The binder covers a surface of bacterial small ribosomal subunit protein uS17 built from strands and their neighbouring loops, where hydrophobic side chains lie among many lysines. It is a 94-residue minibinder that meets this surface with its third and fourth helices.

Target sequence: MNTKEPHKRLVQGKVISKFAEKSAVILVERKVVHEKYRKIVKKFKKYTIHDENNQVKVGDFVSAIECRPLSKTKSFTLKEILVVGV

Starting binder sequence: GEEERRRRAERALELLREAYAGREVGRRAYRRFARAGSRILRGEASEELFDAWEAAFSDLLKIPPTKGTSEEVAEAILTVWDYSEAAEERWRRQ

Predicted complex (target, then binder):
């Protein structure tokens, strides 16, 4: 098979900011290999996600899935609110 | 400046203590988080410390708080996280 195999990435994290309509920033845990000691450590990255219907609120734990770039900084869109924050 | 950022991070830790005080699982996660965070705020730096802090931060993020608004808690979490990121970045450049 010599066709493309698009593999859409799924990320999960807590919504930490709503800076604009239809946009949110989430903190996503990633596992990276510690080069010197060859061990797995956890790191966090901020991702900007698209929320078409303005569903998420700060504090929610959500999942987002990779999509075609919606803007220069948004390549993920909201998939599901996993835990509502309060 | 740097002193003001440190003071804000210290206040954020105090807010988080109350936000997570209502359940034993939250108190345990907070204590691990605050122990590592306080060492970073005092200027300590090492691979072990930053690894411990990241692990404690990960665990705390998954526990819902029992007090405080979602916005206040998220801002407090961000404040401590931003301080720790900056501290680790400075340390790794030496």
């Amino acid at each position: 098979m010599n066709t493309k195999e698009p593999h859409k990435r799924l990320v999960q994290g807590k919504v930490i900011s709503k800076f604009a309509e239809k946009s949110a920033v989430i903190l996503v845990e990633r596992k990276v290999v510690h080069e010197k000691y060859r061990k797995i450590v956890k790191k966090f990255k901020k991702y900007t996600i698209h929320d078409e219907n303005n569903q998420v609120k700060v504090g929610d734990f959500v999942s987002a899935i990779e999509c075609r770039p919606l803007s220069k900084t948004k390549s993920f869109t909201l998939k599901e609110i996993l835990v509502v924050g309060v | 400046g740097e002193e003001e950022r440190r003071r804000r991070a210290e206040r954020a830790l105090e807010l988080l203590r109350e936000a997570y005080a209502g359940r034993e699982v939250g108190r345990r996660a907070y204590r691990r988080f605050a122990r590592a965070g306080s060492r970073i705020l005092r200027g300590e730096a090492s691979e072990e410390l930053f690894d411990a802090w990241e692990a404690a931060f990960s665990d705390l993020l998954k526990i819902p708080p029992t007090k405080g608004t979602s916005e206040e808690v998220a801002e407090a979490i961000l404040t401590v996280w931003d301080y720790s990121e900056a501290a680790e970045e400075r340390w790794r450049r030496q």

Every structure and effect described here comes from computational prediction, not from measurement. Each mutant is made from the running best, initially the starting binder.

## Mutant 1

Problem: Binder Leu61, in helix 3, rests against target Phe44 and makes a backbone hydrogen bond to target Lys14. Suppose Leu61Val is introduced. What happens to binding?

Solution: It is predicted to weaken. The mutant cannot be placed reliably on the target. Valine is shorter and less suited to a helix, so it may fail to reach Phe44.

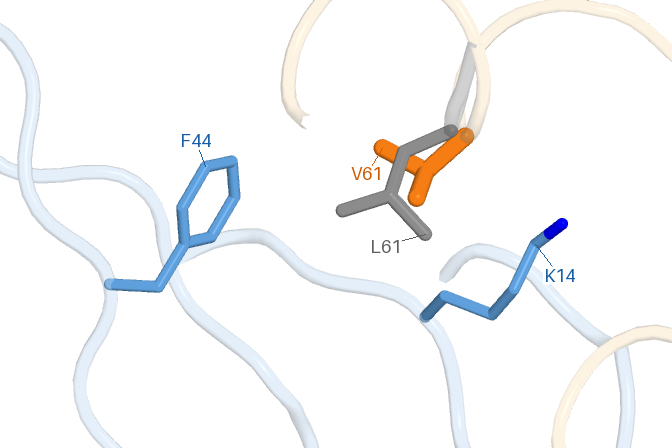
Leu61Val is overlaid on the earlier pose near target Lys14 and Phe44, with the old side chain gray, the new one orange and target residues blue. Throughout, dashed lines are the polar contacts of just the one model drawn; the text goes by what most predictions agree on, which may be fewer bonds.

## Mutant 2

Problem: Binder Phe57, in helix 3, contacts target Leu27 and Phe44, while binder Glu71, in helix 4, touches target Val58. What is the effect of Phe57Gln + Glu71Asp?

Solution: Unfavourable: predicted binding suffers. No dependable arrangement emerges. Polar glutamine probably suits the hydrophobic patch poorly, though the two mutations cannot be separated.

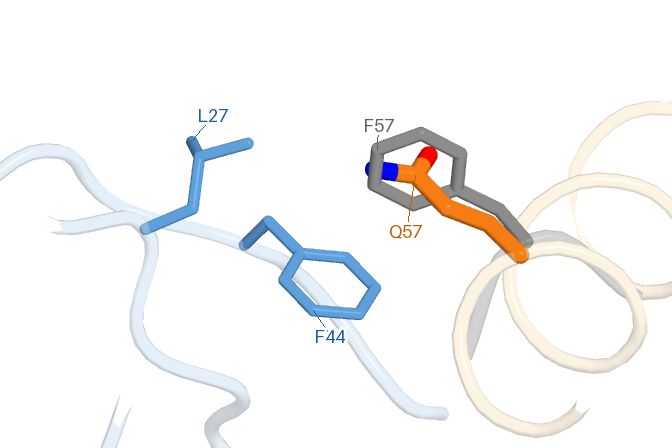
Phe57Gln is overlaid on the earlier pose beside target Leu27 and Phe44.

## Mutant 3

Problem: In the binder's helix 4, Ala74 touches target Ile16, and binder Trp81 spans target Leu27, Phe44 and Lys46. Is Ala74Phe + Trp81Val a stronger or weaker binder than the running best?

Solution: Weaker, by prediction, and its position on the target is uncertain. Phenylalanine may crowd Ile16, valine may leave the tryptophan's space unfilled, or both.

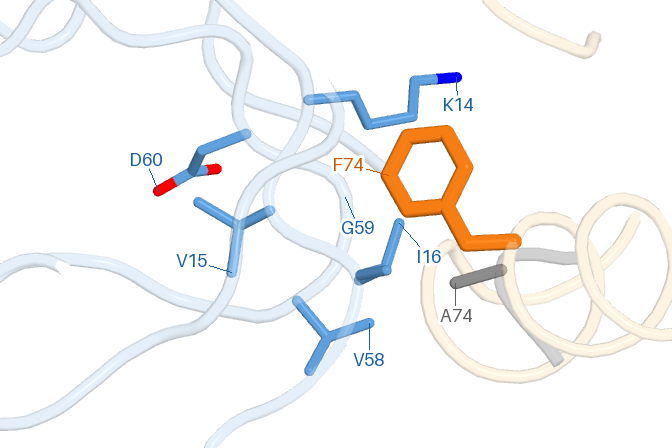
Ala74Phe is overlaid on the earlier pose near target Lys14, Ile16 and Val58.

## Mutant 4

Problem: Binder Glu54, in helix 3, lies against target Lys43. Does Glu54Asn raise, lower or preserve binding?

Solution: It raises predicted binding greatly, and this mutant becomes the running best. Asn54 touches both target Lys42 and Lys43. Binder Ser58 gains packing and a hydrogen bond with target Lys42, and binder Asp51 reaches target Val41. Although an acid seems a natural partner for lysines, the compact, neutral amide may let the helix settle closer to the strand.

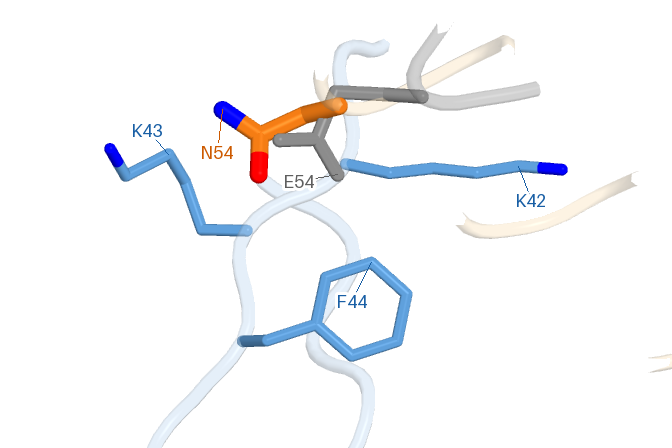
Glu54Asn is shown with target Lys42, Lys43 and Phe44.

## Mutant 5

Problem: Binder Phe57 still lies on target Leu27 and Phe44. Should we expect Phe57Asp to boost binding?

Solution: No, expect a steep decline. The complex has no well-defined geometry. Aspartate removes the hydrophobic ring and puts a charge against nonpolar side chains, which probably cannot compensate it for the water it must shed.

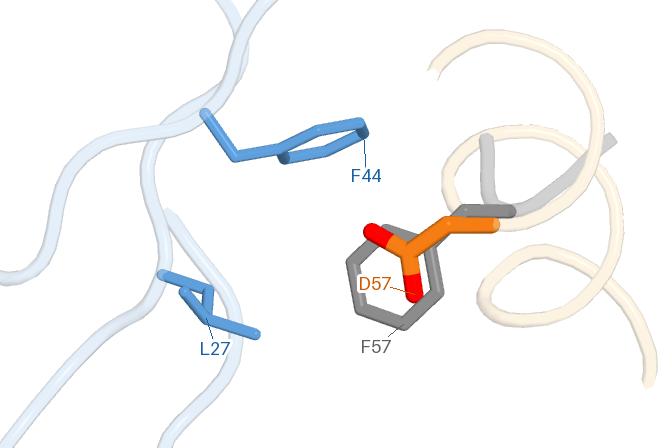
Phe57Asp is overlaid on the earlier pose beside target Leu27 and Phe44.

## Mutant 6

Problem: Binder Asn54 touches target Lys42 and Lys43, and binder Lys62, also in helix 3, sits near the like charge of target Lys42. Suppose Asn54Trp + Lys62Trp is introduced. What happens?

Solution: Binding is predicted to weaken sharply. Trp54 contacts target Lys43 and Phe44 but leaves Lys42, while binder Trp62 reaches target Lys14 and Phe61. Binder Asp51 and Leu61 also gain contacts, so added contacts alone do not ensure improvement. The bulky rings may disturb how helix 3 sits, and either could be responsible.

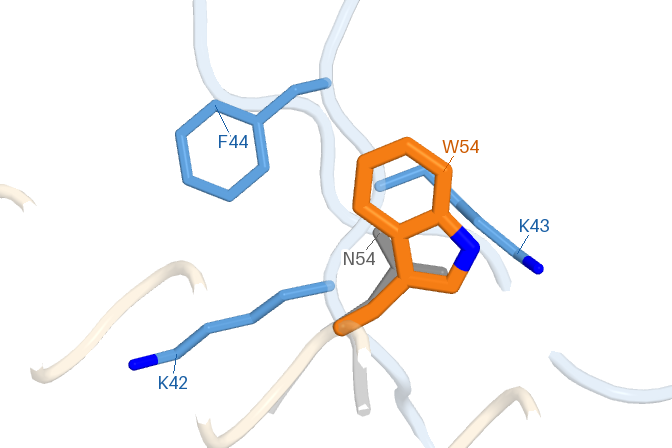
Asn54Trp is shown with target Lys42, Lys43 and Phe44.

## Mutant 7

Problem: Binder Ser70, in helix 4, only grazes target Val58 and Val86. How would you characterise the effect of Ser70Arg?

Solution: Favourable: predicted binding improves, and the mutation is carried forward. Arg70 lies against both valines, plausibly because its long side chain spans a gap that serine cannot. Elsewhere, binder Asp51 gains a salt bridge with target Lys39, while binder Glu71 eases away from target Val58.

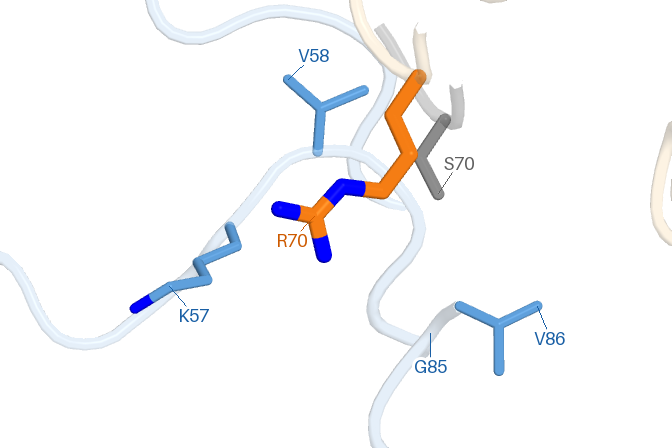
Ser70Arg is shown with target Lys57, Val58, Gly85 and Val86.

## Mutant 8

Problem: Binder Trp81 covers target Leu27, Phe44 and Lys46. Is Trp81Arg a stronger or weaker binder than the running best?

Solution: Much weaker in the prediction, with no trustworthy placement. Arginine probably cannot replace the broad ring over the hydrophobic patch, and it brings positive charge toward Lys46.

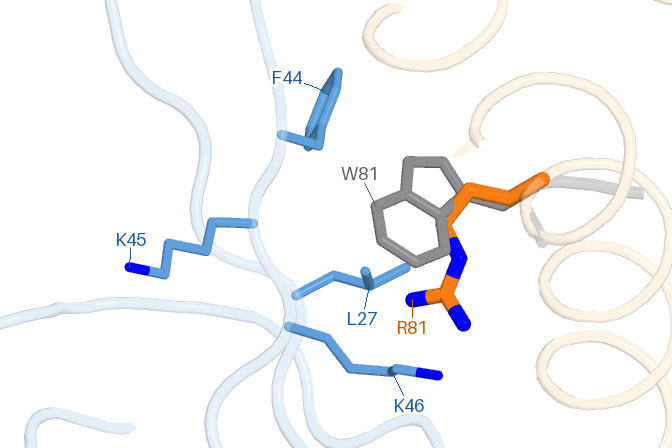
Trp81Arg is overlaid on the earlier pose near target Leu27, Phe44, Lys45 and Lys46.

## Mutant 9

Problem: Binder Asn54 contacts target Lys42 and Lys43, whereas binder Thr79, in helix 4, has no consistent partner on the target. Does Asn54Glu + Thr79Ile raise, lower or preserve binding?

Solution: It lowers predicted binding greatly. Glu54 forms a salt bridge with target Lys43 but loses Lys42, and binder Asp51 loses target Val41. Binder Ile79 makes no lasting contact. Read alongside mutant 4, this suggests that fit matters more than charge pairing at position 54, though Ile79 may contribute.

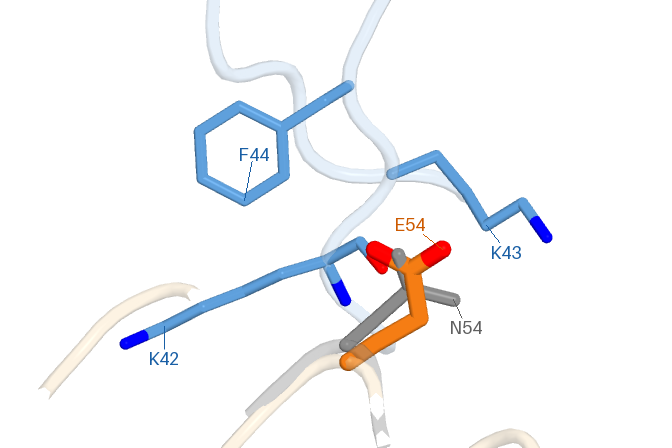
Asn54Glu is shown with target Lys42, Lys43 and Phe44.

## Mutant 10

Problem: Binder Glu88, in helix 4, forms a salt bridge with target Lys43. Should we expect Glu88Gln to boost binding?

Solution: No, expect a large decline. Gln88 only brushes Lys43. Binder Asp82 loses its salt bridge with target Lys46, and binder Ser58 its hydrogen bond to target Lys42, although binder Asn54 and Leu61 gain contacts. Glutamine is about the size of glutamate, so the charge is probably what anchors this part of the helix.

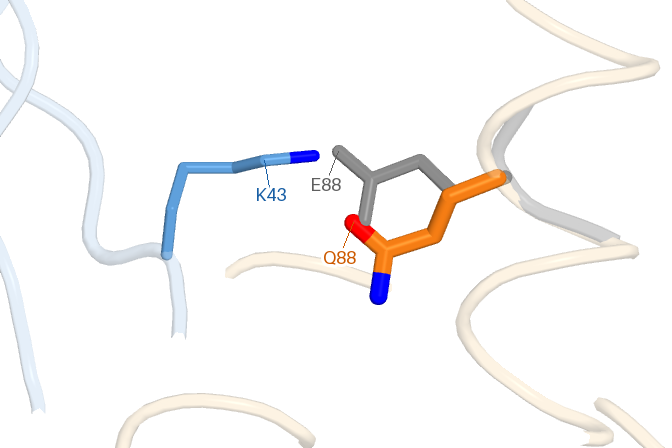
Glu88Gln is shown beside target Lys43, with the earlier binder overlaid on the new pose.

## Mutant 11

Problem: Binder Arg92, in helix 4, holds its positive charge near target Lys43. Suppose Arg92Glu is introduced. What happens to binding?

Solution: Little change is predicted, and the running best keeps Arg92. Glu92 scarcely reaches Lys43 and forms no salt bridge. This position may be too peripheral for its charge to matter much.

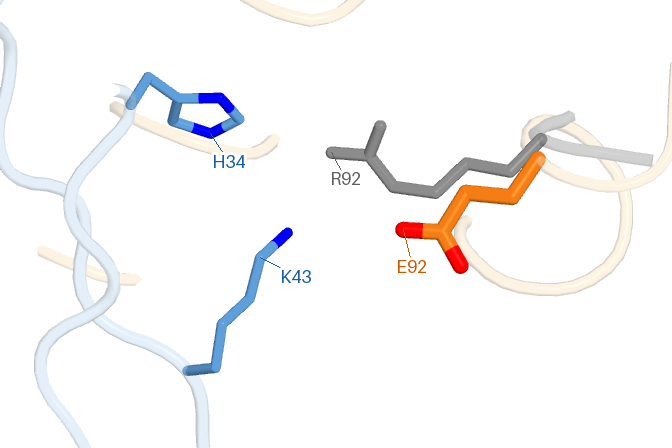
Arg92Glu is shown with target His34 and Lys43.

## Mutant 12

Problem: Binder Glu71 now makes only glancing contact with target Val58. What is the effect of Glu71Phe?

Solution: Strongly unfavourable: predicted binding suffers badly. Phe71 finds no stable partner on the target, and the contacts do not explain so large a loss.

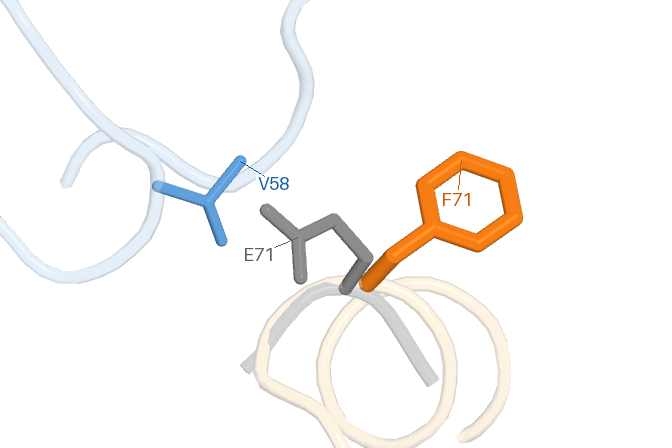
Glu71Phe is shown with target Val58.

## Mutant 13

Problem: Binder Phe57 contacts target Leu27 and Phe44, and binder Glu88 pairs with target Lys43. Is Phe57Tyr + Glu88Phe a stronger or weaker binder than the running best?

Solution: Far weaker, as computed, and the binding arrangement is unresolved. Losing the charge at position 88 could suffice, as mutant 10 suggests. Tyrosine's hydroxyl may also suit the hydrophobic patch poorly, but its separate effect is unknown.

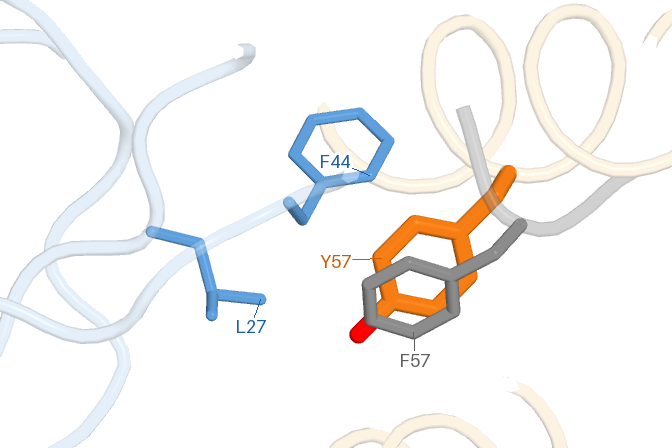
Phe57Tyr is shown with target Leu27 and Phe44.

## Mutant 14

Problem: Binder Phe57 lies on target Leu27 and Phe44, and binder Ala74 on target Ile16. Does Phe57Leu + Ala74Gly raise, lower or preserve binding?

Solution: It raises predicted binding, and both mutations join the running best. Leu57 keeps the contact with target Phe44 but not Leu27, and binder Gly74 only skims target Ile16. Binder Leu61 now nestles against target Lys14, and binder Glu75 hydrogen-bonds to target Ser17. Smaller residues may let the helices seat more closely while position 57 stays hydrophobic, though neither mutation can be credited alone.

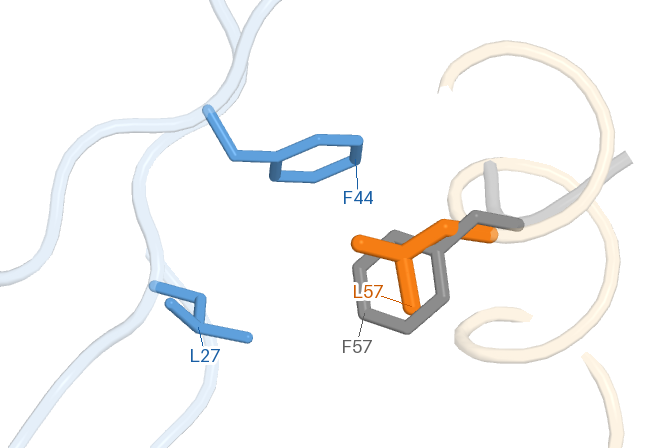
Phe57Leu is shown with target Leu27 and Phe44.

## Mutant 15

Problem: Binder Glu47, in helix 3, touches and hydrogen-bonds to target His34, while binder Ile77, in helix 4, rests on target Ile16. Should we expect Glu47Tyr + Ile77Ala to boost binding?

Solution: No, expect a sharp decline. Tyr47 contacts target His34, Lys36 and Tyr37 but lacks the hydrogen bond. Binder Ala77 hardly reaches target Ile16, and binder Trp81 loses contact with target Lys45. The lost hydrogen bond, the thinner hydrophobic packing or both may outweigh the tyrosine's new contacts.

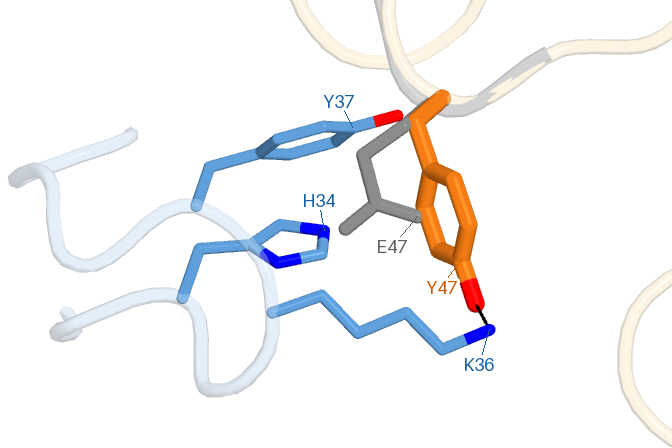
Glu47Tyr is shown with target His34, Lys36 and Tyr37.

## Mutant 16

Problem: Binder Leu61 contacts target Lys14 and Phe44, with a backbone hydrogen bond to the former, and binder Arg92 lies near target Lys43. Suppose Leu61Ala + Arg92Lys is introduced. What happens?

Solution: Binding is predicted to weaken greatly, and no reliable complex emerges. Shortening Leu61 is the likelier cause, since valine there also fares poorly, whereas position 92 tolerates even a charge reversal.

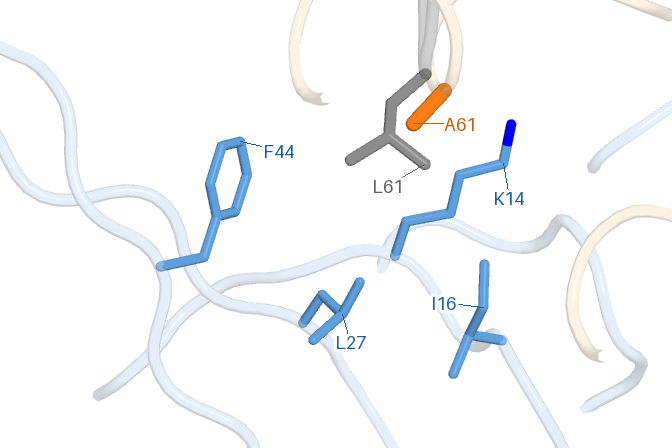
Leu61Ala is overlaid on the earlier pose near target Lys14, Ile16, Leu27 and Phe44.

## The best design and what the target wants

The best design carries Glu54Asn + Phe57Leu + Ser70Arg + Ala74Gly. It is predicted to bind far better than the start, with a confidently modelled interface.

Final binder sequence: GEEERRRRAERALELLREAYAGREVGRRAYRRFARAGSRILRGEASEELFDAWNAALSDLLKIPPTKGTREEVGEAILTVWDYSEAAEERWRRQ

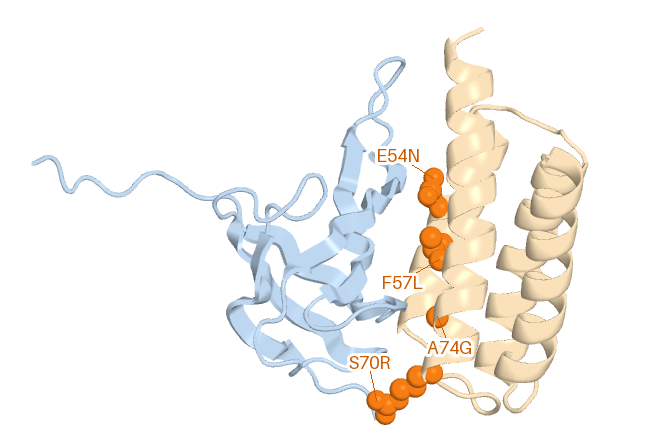
The whole final complex shows the target in pale blue and the binder in pale orange, with side chains that differ from the start as orange spheres.

The predictions favour a hydrophobic centre over target Ile16, Leu27 and Phe44, supplied by binder Leu57, Leu61, Ile77, Leu78 and Trp81. Position 61 does best with leucine's reach and position 81 with tryptophan's broad ring, while leucine at 57 is favoured in combination with glycine at 74.

Around that centre, they favour a compact, neutral asparagine at binder position 54 and a long arginine at 70. Binder Asp51, Asp82 and Glu88 pair with target Lys39, Lys46 and Lys43 respectively, with the most direct evidence for keeping the acid at 88. The charge at binder position 92 appears to matter little.

On the binder, the predictions argue against polar or charged residues at 57, shorter ones at 61, arginine at 81, glutamate at 54 and phenylalanine at 71. Paired mutations also suggest caution with bulky rings at 54, 62 and 74, and with giving up Glu47 and Ile77. Even on this lysine-rich surface, an acid is expected to help only where it fits.